Interface edits in an antibody Fv directed at a Chloroflexota antibiotic biosynthesis monooxygenase

Target monooxygenase: MPAYGCYVKFTTQPGQRDALVEHLLSAAAFIEKAAGCELYIINTSPTEPESVWVTEVWRSQEEHDASLTIEGAQAAIKQVLPLLAGSPEKIDVLPVGGKGLSLA

Starting Fv: VH: QVQLVQSGAEVKKPGASVKVSCKASGYIFTNDAIHWVRQAPGQRLEWMGWIALKKDKKRYSQKFQDRVTITRDTSTTTAYMELSSLRSEDTAVYYCALTWTDNKPPIFYIWGQGTMVTVSS VL: DIVMTQSPDSLAVSLGERATINCKSSQSILDEYLGGNMLAWYQQKPGQPPNLLIYWESVRASGVPDRFSGSGSGTDFTLTISSLQAEDVAVYYCHQGYSEPYTFGGGTKVEIK

Structure prediction before any mutation:
């Protein structure tokens, strides 16, 4: 199964890291309903106080892309715009296996 | 609060070069970048390029890349813009502006006071 | 290059009345991941540098009065000043941050009628 993964780095404006984390955790409830999401982890950085990383694994890239158009997800994403310093950086990966994944 | 203080006005002859400085005071974050934007009299603002303050990363507008050099001094948190082979149409106010990130979109949330460069014979 | 076209070139509005400034981008400036437009508005008073008013199409910058608002649909964007004040006399520029070269509109001069 051609799984899709990404590492997404958000950079916030000064002092907005915890607010972004709060919004992303709220958005995770919509992601729980999204078809194909296997992993969605929100991380803070131990060295960069304005950085928030999201670790994602999806059954396919198509399912990940479809999740971005879900109405509740779009509304949640727009709520984070005031907190951001710029567009997030995204690194695409192809998960091949490991603990925590149920690959067939 | 970060402030950007630019060097003083310059009068130059055609063919000369000018180097404008932009000193950032206050705390500078890893991703902060300085952009250079100029405005000729009565004209719109025109983007020239940018440099990251703490990374080895910069980009130039294609229009200016043959004549502009953007540098920085990390020890003084100062950015520089040098424009060579000056022409009368380079007469403008040159601004530096600070962004929170070296990624798009550049959000120019702090501007320097501007440096008038006049090119005349 | 993305062309930013503003209208009108100048606008005269009575104190306390609404001012509306339009900006059109020659192509989409939408961030595909976030679903947000990379459009900003700057205010410039005579002899002063520009000052950030709005970014991400509609997000008001810190310290900017709530009479300033931004909106848009597709490639058409609007800056609205709901009740014009004397200190709002300035030239207003839209700006796209989507792709280099980052470009500004031609400006709209707002005056008191």
């Amino acid at each position: 199964m051609p799984a899709y993964g990404c590492y997404v780095k958000f950079t916030t404006q000064p002092g907005q890291r915890d607010a972004l984390v709060e919004h992303l955790l709220s958005a995770a409830a919509f992601i729980e309903k999204a078809a194909g999401c296997e992993l969605y982890i929100i991380n803070t950085s131990p060295t960069e106080p304005e950085s928030v990383w999201v670790t994602e694994v999806w059954r396919s890239q198509e399912e990940h892309d479809a999740s971005l158009t879900i109405e509740g997800a779009q509304a949640a994403i727009k709520q984070v715009l005031p907190l951001l310093a710029g567009s997030p950086e995204k690194i695409d990966v192809l998960p091949v296996g490991g603990k925590g994944l149920s690959l067939a | 609060q970060v402030q950007l203080v630019q060097s003083g006005a310059e009068v130059k002859k055609p063919g000369a070069s000018v180097k404008v400085s932009c000193k950032a005071s206050g705390y500078i974050f890893t991703n902060d970048a300085i952009h250079w934007v100029r405005q000729a009299p009565g004209q719109r603002l025109e983007w020239m390029g940018w440099i990251a303050l703490k990374k080895d990363k910069k980009r130039y507008s294609q229009k200016f890349q043959d004549r502009v050099t953007i540098t920085r001094d990390t020890s003084t948190t100062t950015a520089y813009m040098e424009l060579s082979s000056l022409r009368s149409e380079d007469t403008a106010v040159y601004y530096c502006a600070l962004t929170w990130t070296d990624n798009k979109p550049p959000i120019f949330y702090i501007w320097g006071q501007g440096t008038m460069v006049t090119v005349s014979s | 290059d993305i062309v930013m076209t503003q209208s009108p070139d100048s606008l005269a509005v009575s104190l306390g009345e609404r001012a509306t400034i339009n900006c059109k981008s020659s192509q989409s400036i939408l961030d595909e991941y976030l679903g947000g437009n990379m459009l900003a508005w700057y205010q410039q008073k005579p002899g002063q540098p520009p000052n950030l008013l709005i970014y991400w199409e509609s997000v008001r910058a810190s310290g900017v009065p709530d009479r300033f608002s931004g909106s848009g649909s597709g490639t058409d964007f609007t800056l609205t000043i709901s009740s014009l004040q004397a200190e709002d006399v300035a030239v207003y520029y839209c700006h796209q941050g989507y792709s280099e070269p980052y470009t500004f509109g031609g400006g709209t001069k707002v005056e008191i009628k």

The site combines strand residues (V8 to T11, E56, E89, K90), helical residues (I77, L81, P82) and loops at Q13 to P14, E48 to E50 and L84 to P88. Numbering is sequential along each chain; antibody residues are marked heavy or light, and unmarked ones are the target's. Every structure and outcome below is computed, with no affinity measurement behind it. Each mutant is made from the baseline, the best design so far, and compared with it.

With heavy P105L and light Y33L, L34T and W56L installed, the Fv is predicted to be a far inferior binder. In the baseline, heavy P105 lies on G86, light Y33 covers V8, P88 and K90, light L34 meets I77, L81, L84 and P88, and light W56 spans L81 and G86. The mutant cannot be placed reliably, though lost nonpolar surface is a plausible cause.

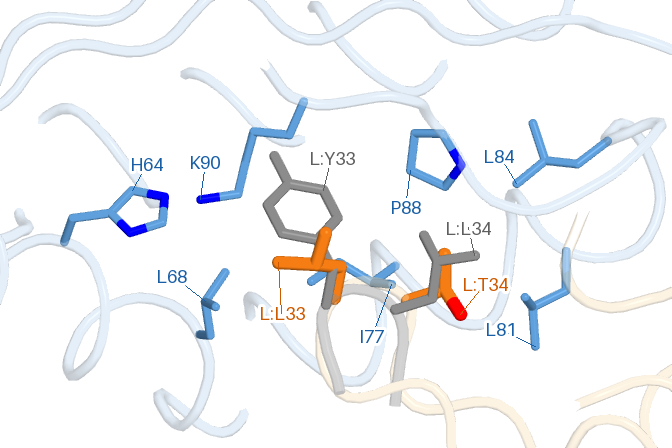
Light Y33L and L34T overlaid on the baseline pose near I77, L81, P88 and K90, with old side chains gray, new ones orange and target residues blue. In every panel, a dashed line is a polar contact in that particular model; the discussion ignores those that don't recur across predictions.

Judged against the baseline, light Y33L, Y55F and V59L confer diminished predicted binding. Light L33 keeps P88 and K90 but loses V8 and the hydrogen bond to E56. Light F55, a framework residue now lacking its hydroxyl, no longer bonds to Q13 or the P82 backbone. Light L59 reaches L81 as well as P82, apparently too little compensation.

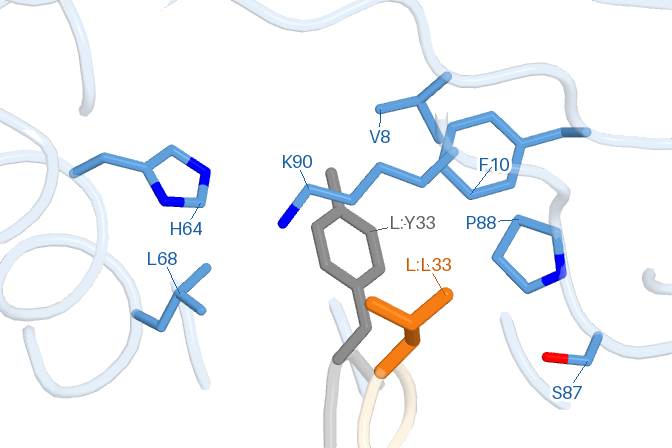
Light Y33L beside V8, P88 and K90.

With heavy T101M and N103S and light Y55Q and V59L, the modelled complex seems far more loosely bound. The edits disturb heavy T101 against A85, the bond from heavy N103 to the S87 backbone, and the light residues around P82. No dependable structure emerges to show which matters.

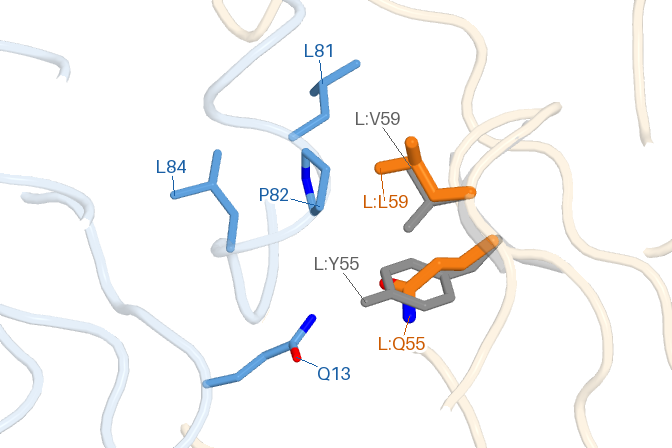
Light Y55Q and V59L overlaid on the baseline pose near Q13, L81 and P82.

Light Y55R alone is expected to make a superior binder. Arginine retains the hydrogen bonds to Q13 and the P82 backbone, adds one to the L84 backbone and rests against P82. Its long, donor-rich side chain probably suits the exposed carbonyls there. Heavy N31 also engages T11, E48 and E50, so the gain may not be wholly local. This mutant becomes the baseline.

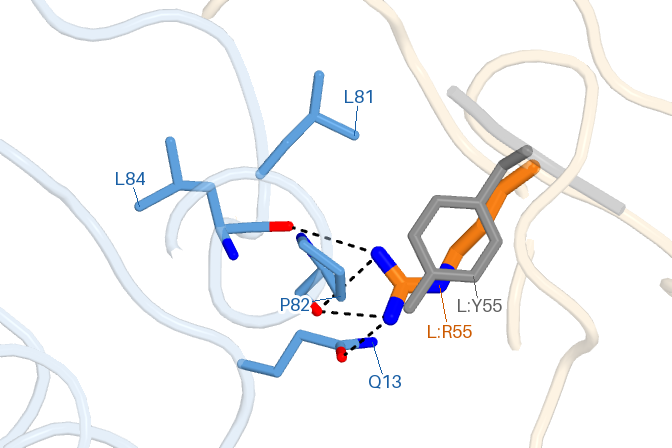
Light Y55R among Q13, P82 and L84.

Heavy F29S, N103G and P105G with light R55Y confer no appreciable change in predicted binding. Heavy S29 gives up P14 and P49, the glycines only graze the target, and light Y55 lacks the L84 bond. A new salt bridge from heavy K55 to E48 may offset these losses. The baseline stands.

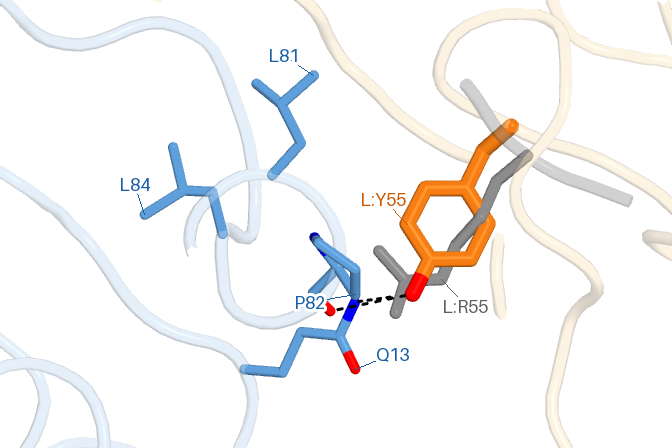
Light R55Y among Q13, P82 and L84.

With heavy F29H and N31K and light R55S and W56H, the modelled complex seems more loosely bound. Light S55 is too short to reach its former partners, light H56 loses G86, and heavy H29 retains only P14. Heavy K31 forfeits the side-chain bonds to E48 and E50 and brings positive charge near K9, probably a further cost.

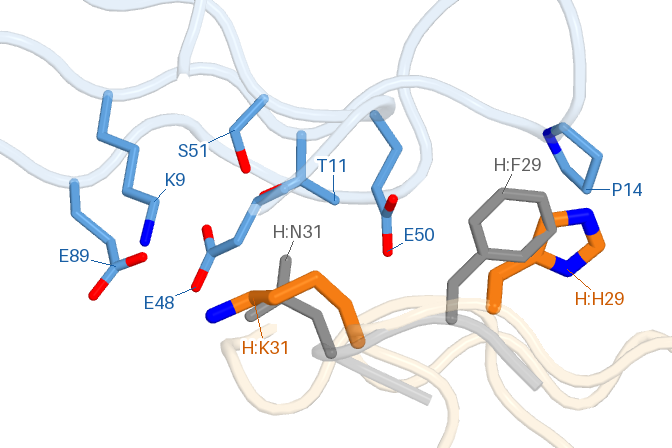
Heavy N31K and F29H near K9, P14, E48 and E50.

With heavy D32S and K104G and light D31E and R55Y installed, the Fv is predicted to be an inferior binder. Heavy G104 loses the backbone-to-backbone hydrogen bond with S87, perhaps because glycine loosens the loop. Light E31 touches S87 and P88 without the aspartate's bond to S87, and light Y55 again lacks the L84 bond. Heavy position 32 stays clear of the target.

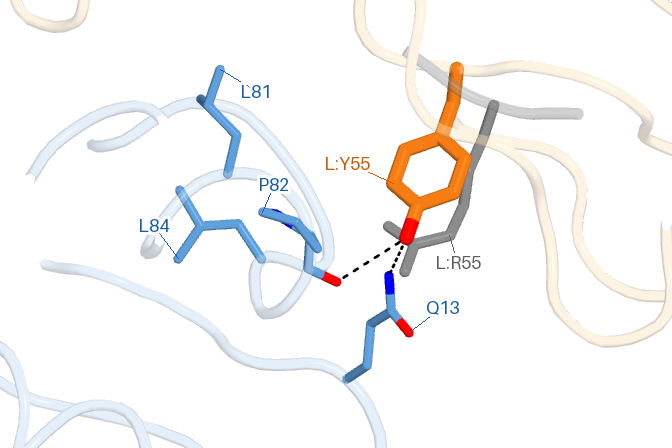
Light R55Y with Q13, L81, P82 and L84.

Heavy K104F with light Y33F, L34N and W56D confers greatly diminished predicted binding. The mutant's placement is uncertain, so any explanation rests on the old contacts. Asparagine and aspartate would put polar groups where leucine and tryptophan cover the greasy surface around L81.

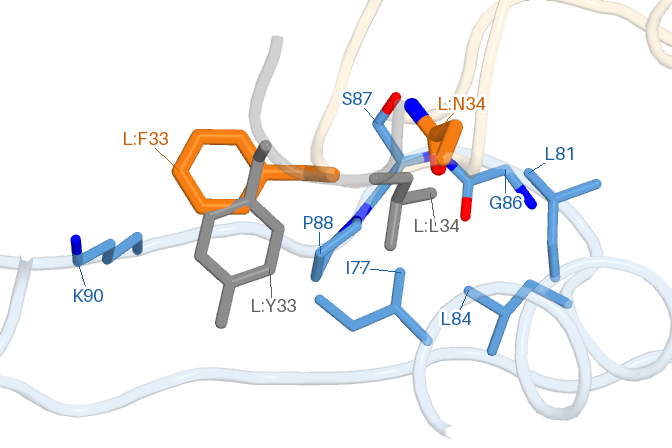
Light Y33F and L34N overlaid on the baseline pose near I77, L84, P88 and K90.

With heavy F29Y and light D31G, G36S and R55K, the modelled complex seems about as tightly bound. Heavy Y29 keeps the phenylalanine's contacts, and light K55 still bonds to Q13 and the P82 backbone, though not to L84. Light G31 lets go of S87 while light S36 gains L81, possibly an even exchange. The baseline is unchanged.

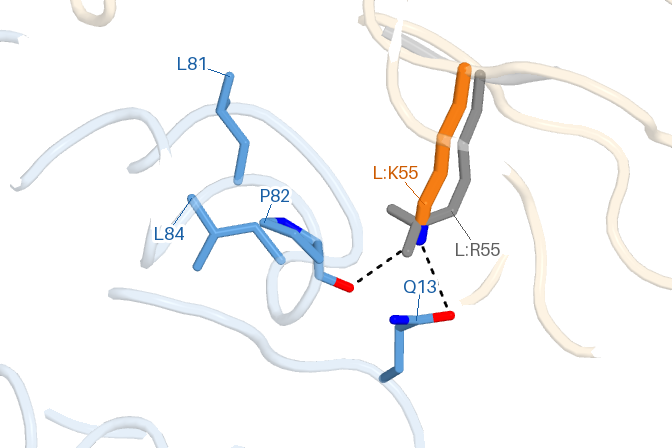
Light R55K among Q13, P82 and L84.

Heavy F29S, W100Y and Y109F are expected to give a superior binder. Heavy Y100 covers Q13 and P14 as tryptophan did, and heavy F109 stays against Q13 without its hydrogen bond. Heavy S29 touches only E50, which now bonds to heavy Y27 instead of heavy N31. Light L34 regains L81, while light R55 loses its Q13 bond. These mixed changes do not clearly explain the gain. All three edits pass into the baseline.

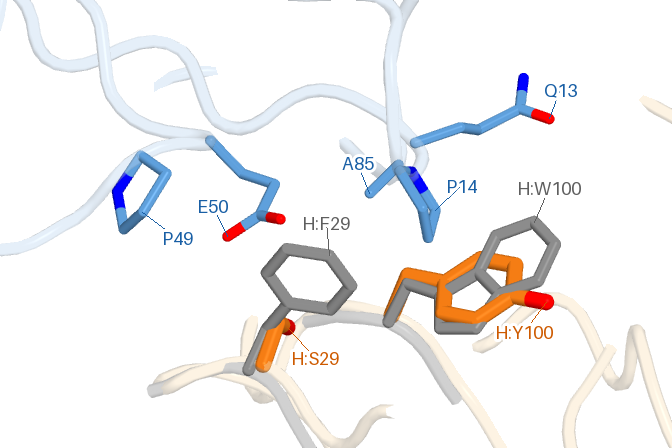
Heavy W100Y and F29S near Q13, P14 and E50.

Heavy K55Q and F109L with light Y33F and L34I confer diminished predicted binding. Heavy Q55 removes a positive charge near K9, and light F33 adds V8. However, heavy L109 scarcely reaches Q13, light I34 loses L84, and heavy Y27 leaves E50. Side-chain shape may therefore matter even among hydrophobic residues.

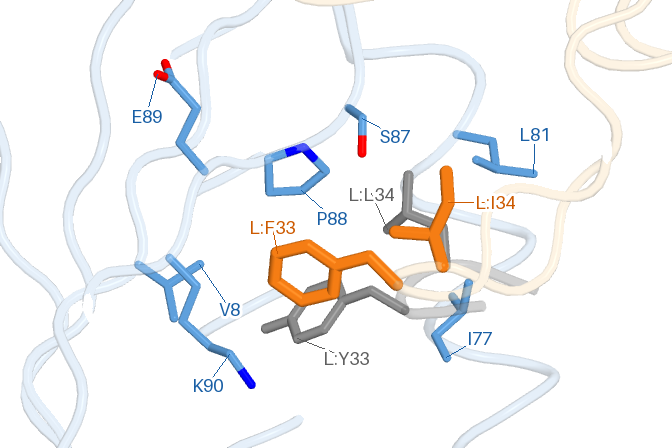
Light L34I and Y33F near V8, I77, L81 and P88.

With heavy N31T, D32Y and K104P, the modelled complex seems roughly as tightly bound, and the baseline remains. Heavy T31 still meets T11, and heavy Y32 brushes P14 and E50. Heavy P104 preserves the backbone pairing with S87, suggesting that main-chain geometry matters more here than charge.

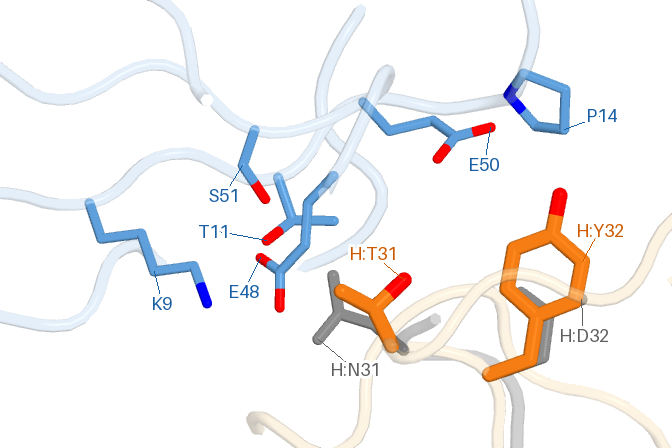
Heavy N31T and D32Y near T11, P14 and E50.

With heavy K55E and T101W and light G35S installed, the Fv is predicted to be a far inferior binder, with no trustworthy pose. Tryptophan may be too bulky where threonine meets A85. Heavy E55 could complement K9 but might repel E48, and light G35 only skimmed Q74. The cause remains unresolved.

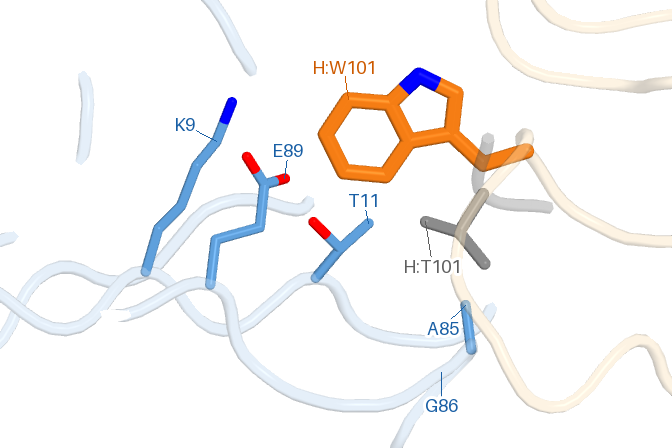
Heavy T101W beside T11, A85 and G86.

Heavy N31S and K104T with light Y33K and V59I confer greatly diminished predicted binding. Heavy S31 loses T11, and heavy T104 loses the backbone pairing with S87. Light K33 hardly reaches P88 and leaves K90, whose like charge may repel it. Light I59 adds L81 without rescuing the mutant.

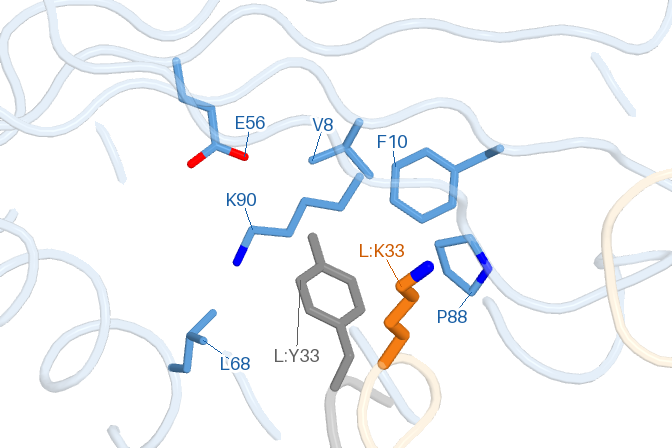
Light Y33K near V8, P88 and K90.

With heavy D32Y and light D31E, G36A and R55Y, the modelled complex seems more tightly bound. Light A36 places a methyl group on L81. Light Y55 rests on P82 and restores the Q13 bond that arginine had lost in this baseline. Light E31 touches S87 without bonding, heavy Y32 grazes P14 and E50, and heavy S29 now bonds to E50. Since light R55Y also occurs in neutral and weaker mutants, its value probably depends on context. All four edits are retained.

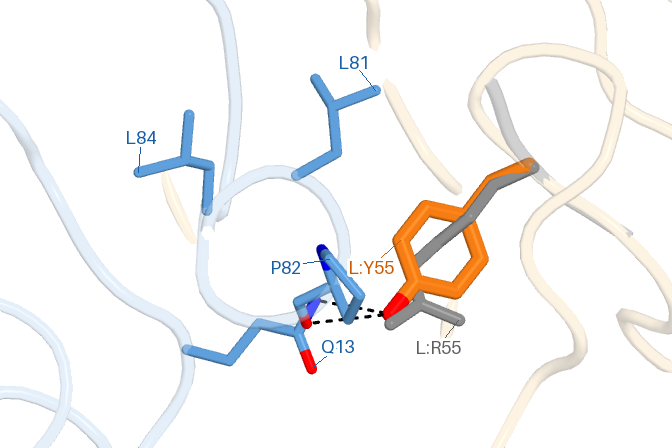
Light R55Y beside Q13, L81 and P82.

Heavy N31T, Y32R and P105A with light L34E are expected to give a far inferior binder. Heavy T31 keeps T11 and heavy R32 forms a salt bridge with E50, but light E34 loses I77 and L84 and sets a carboxylate against nonpolar L81, which is probably costly. Heavy A105 makes only glancing contact at G86, and the backbone pairing of heavy K104 with S87 disappears.

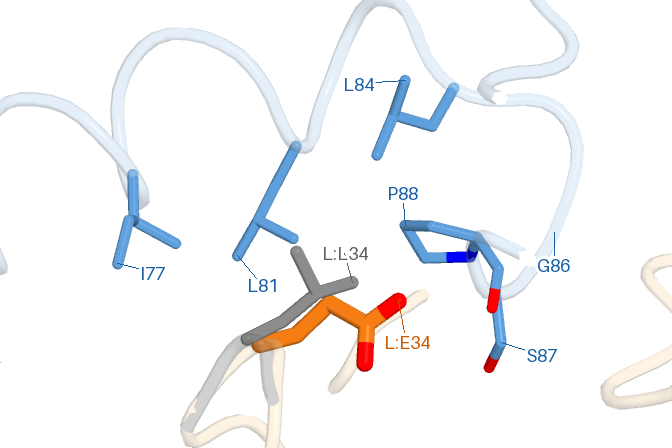
Light L34E among I77, L81, L84 and P88.

The best design, predicted to bind far better than the start and with a confidently modelled interface, carries heavy F29S, D32Y, W100Y and Y109F and light D31E and G36A, with light position 55 back at tyrosine.

Final Fv: VH: QVQLVQSGAEVKKPGASVKVSCKASGYISTNYAIHWVRQAPGQRLEWMGWIALKKDKKRYSQKFQDRVTITRDTSTTTAYMELSSLRSEDTAVYYCALTYTDNKPPIFFIWGQGTMVTVSS VL: DIVMTQSPDSLAVSLGERATINCKSSQSILEEYLGANMLAWYQQKPGQPPNLLIYWESVRASGVPDRFSGSGSGTDFTLTISSLQAEDVAVYYCHQGYSEPYTFGGGTKVEIK

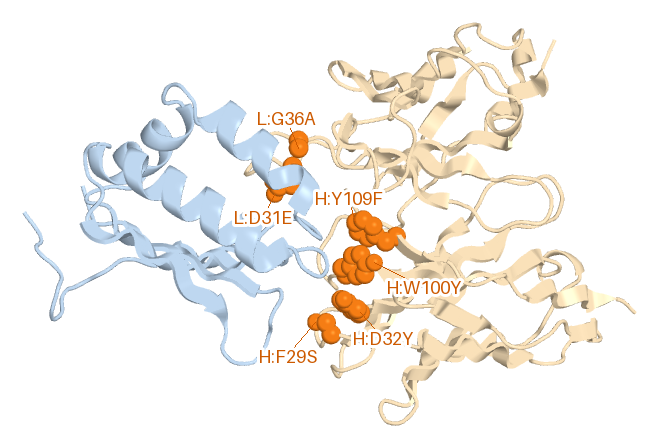
The final complex, with the target pale blue, the binder pale orange and side chains that differ from the start as orange spheres.

Although most edits are assessed only in combination, the predictions favor nonpolar cover over I77, L81, L84 and P88, supplied by light L34, W56 and a small residue at light 36, with light Y33 across P88 and K90. They favor a side chain at light 55 able to hydrogen-bond to the P82 backbone and ideally Q13, whether tyrosine, arginine or lysine. On the heavy chain they favor aromatic rings at 100 and 109 against Q13, hydroxyls at 27 and 29 toward E50, and a backbone at 104 paired with S87. They disfavor polar or charged replacements for light L34 and W56, lysine beside K90, a short side chain at light 55 and, more tentatively, bulk at heavy 101.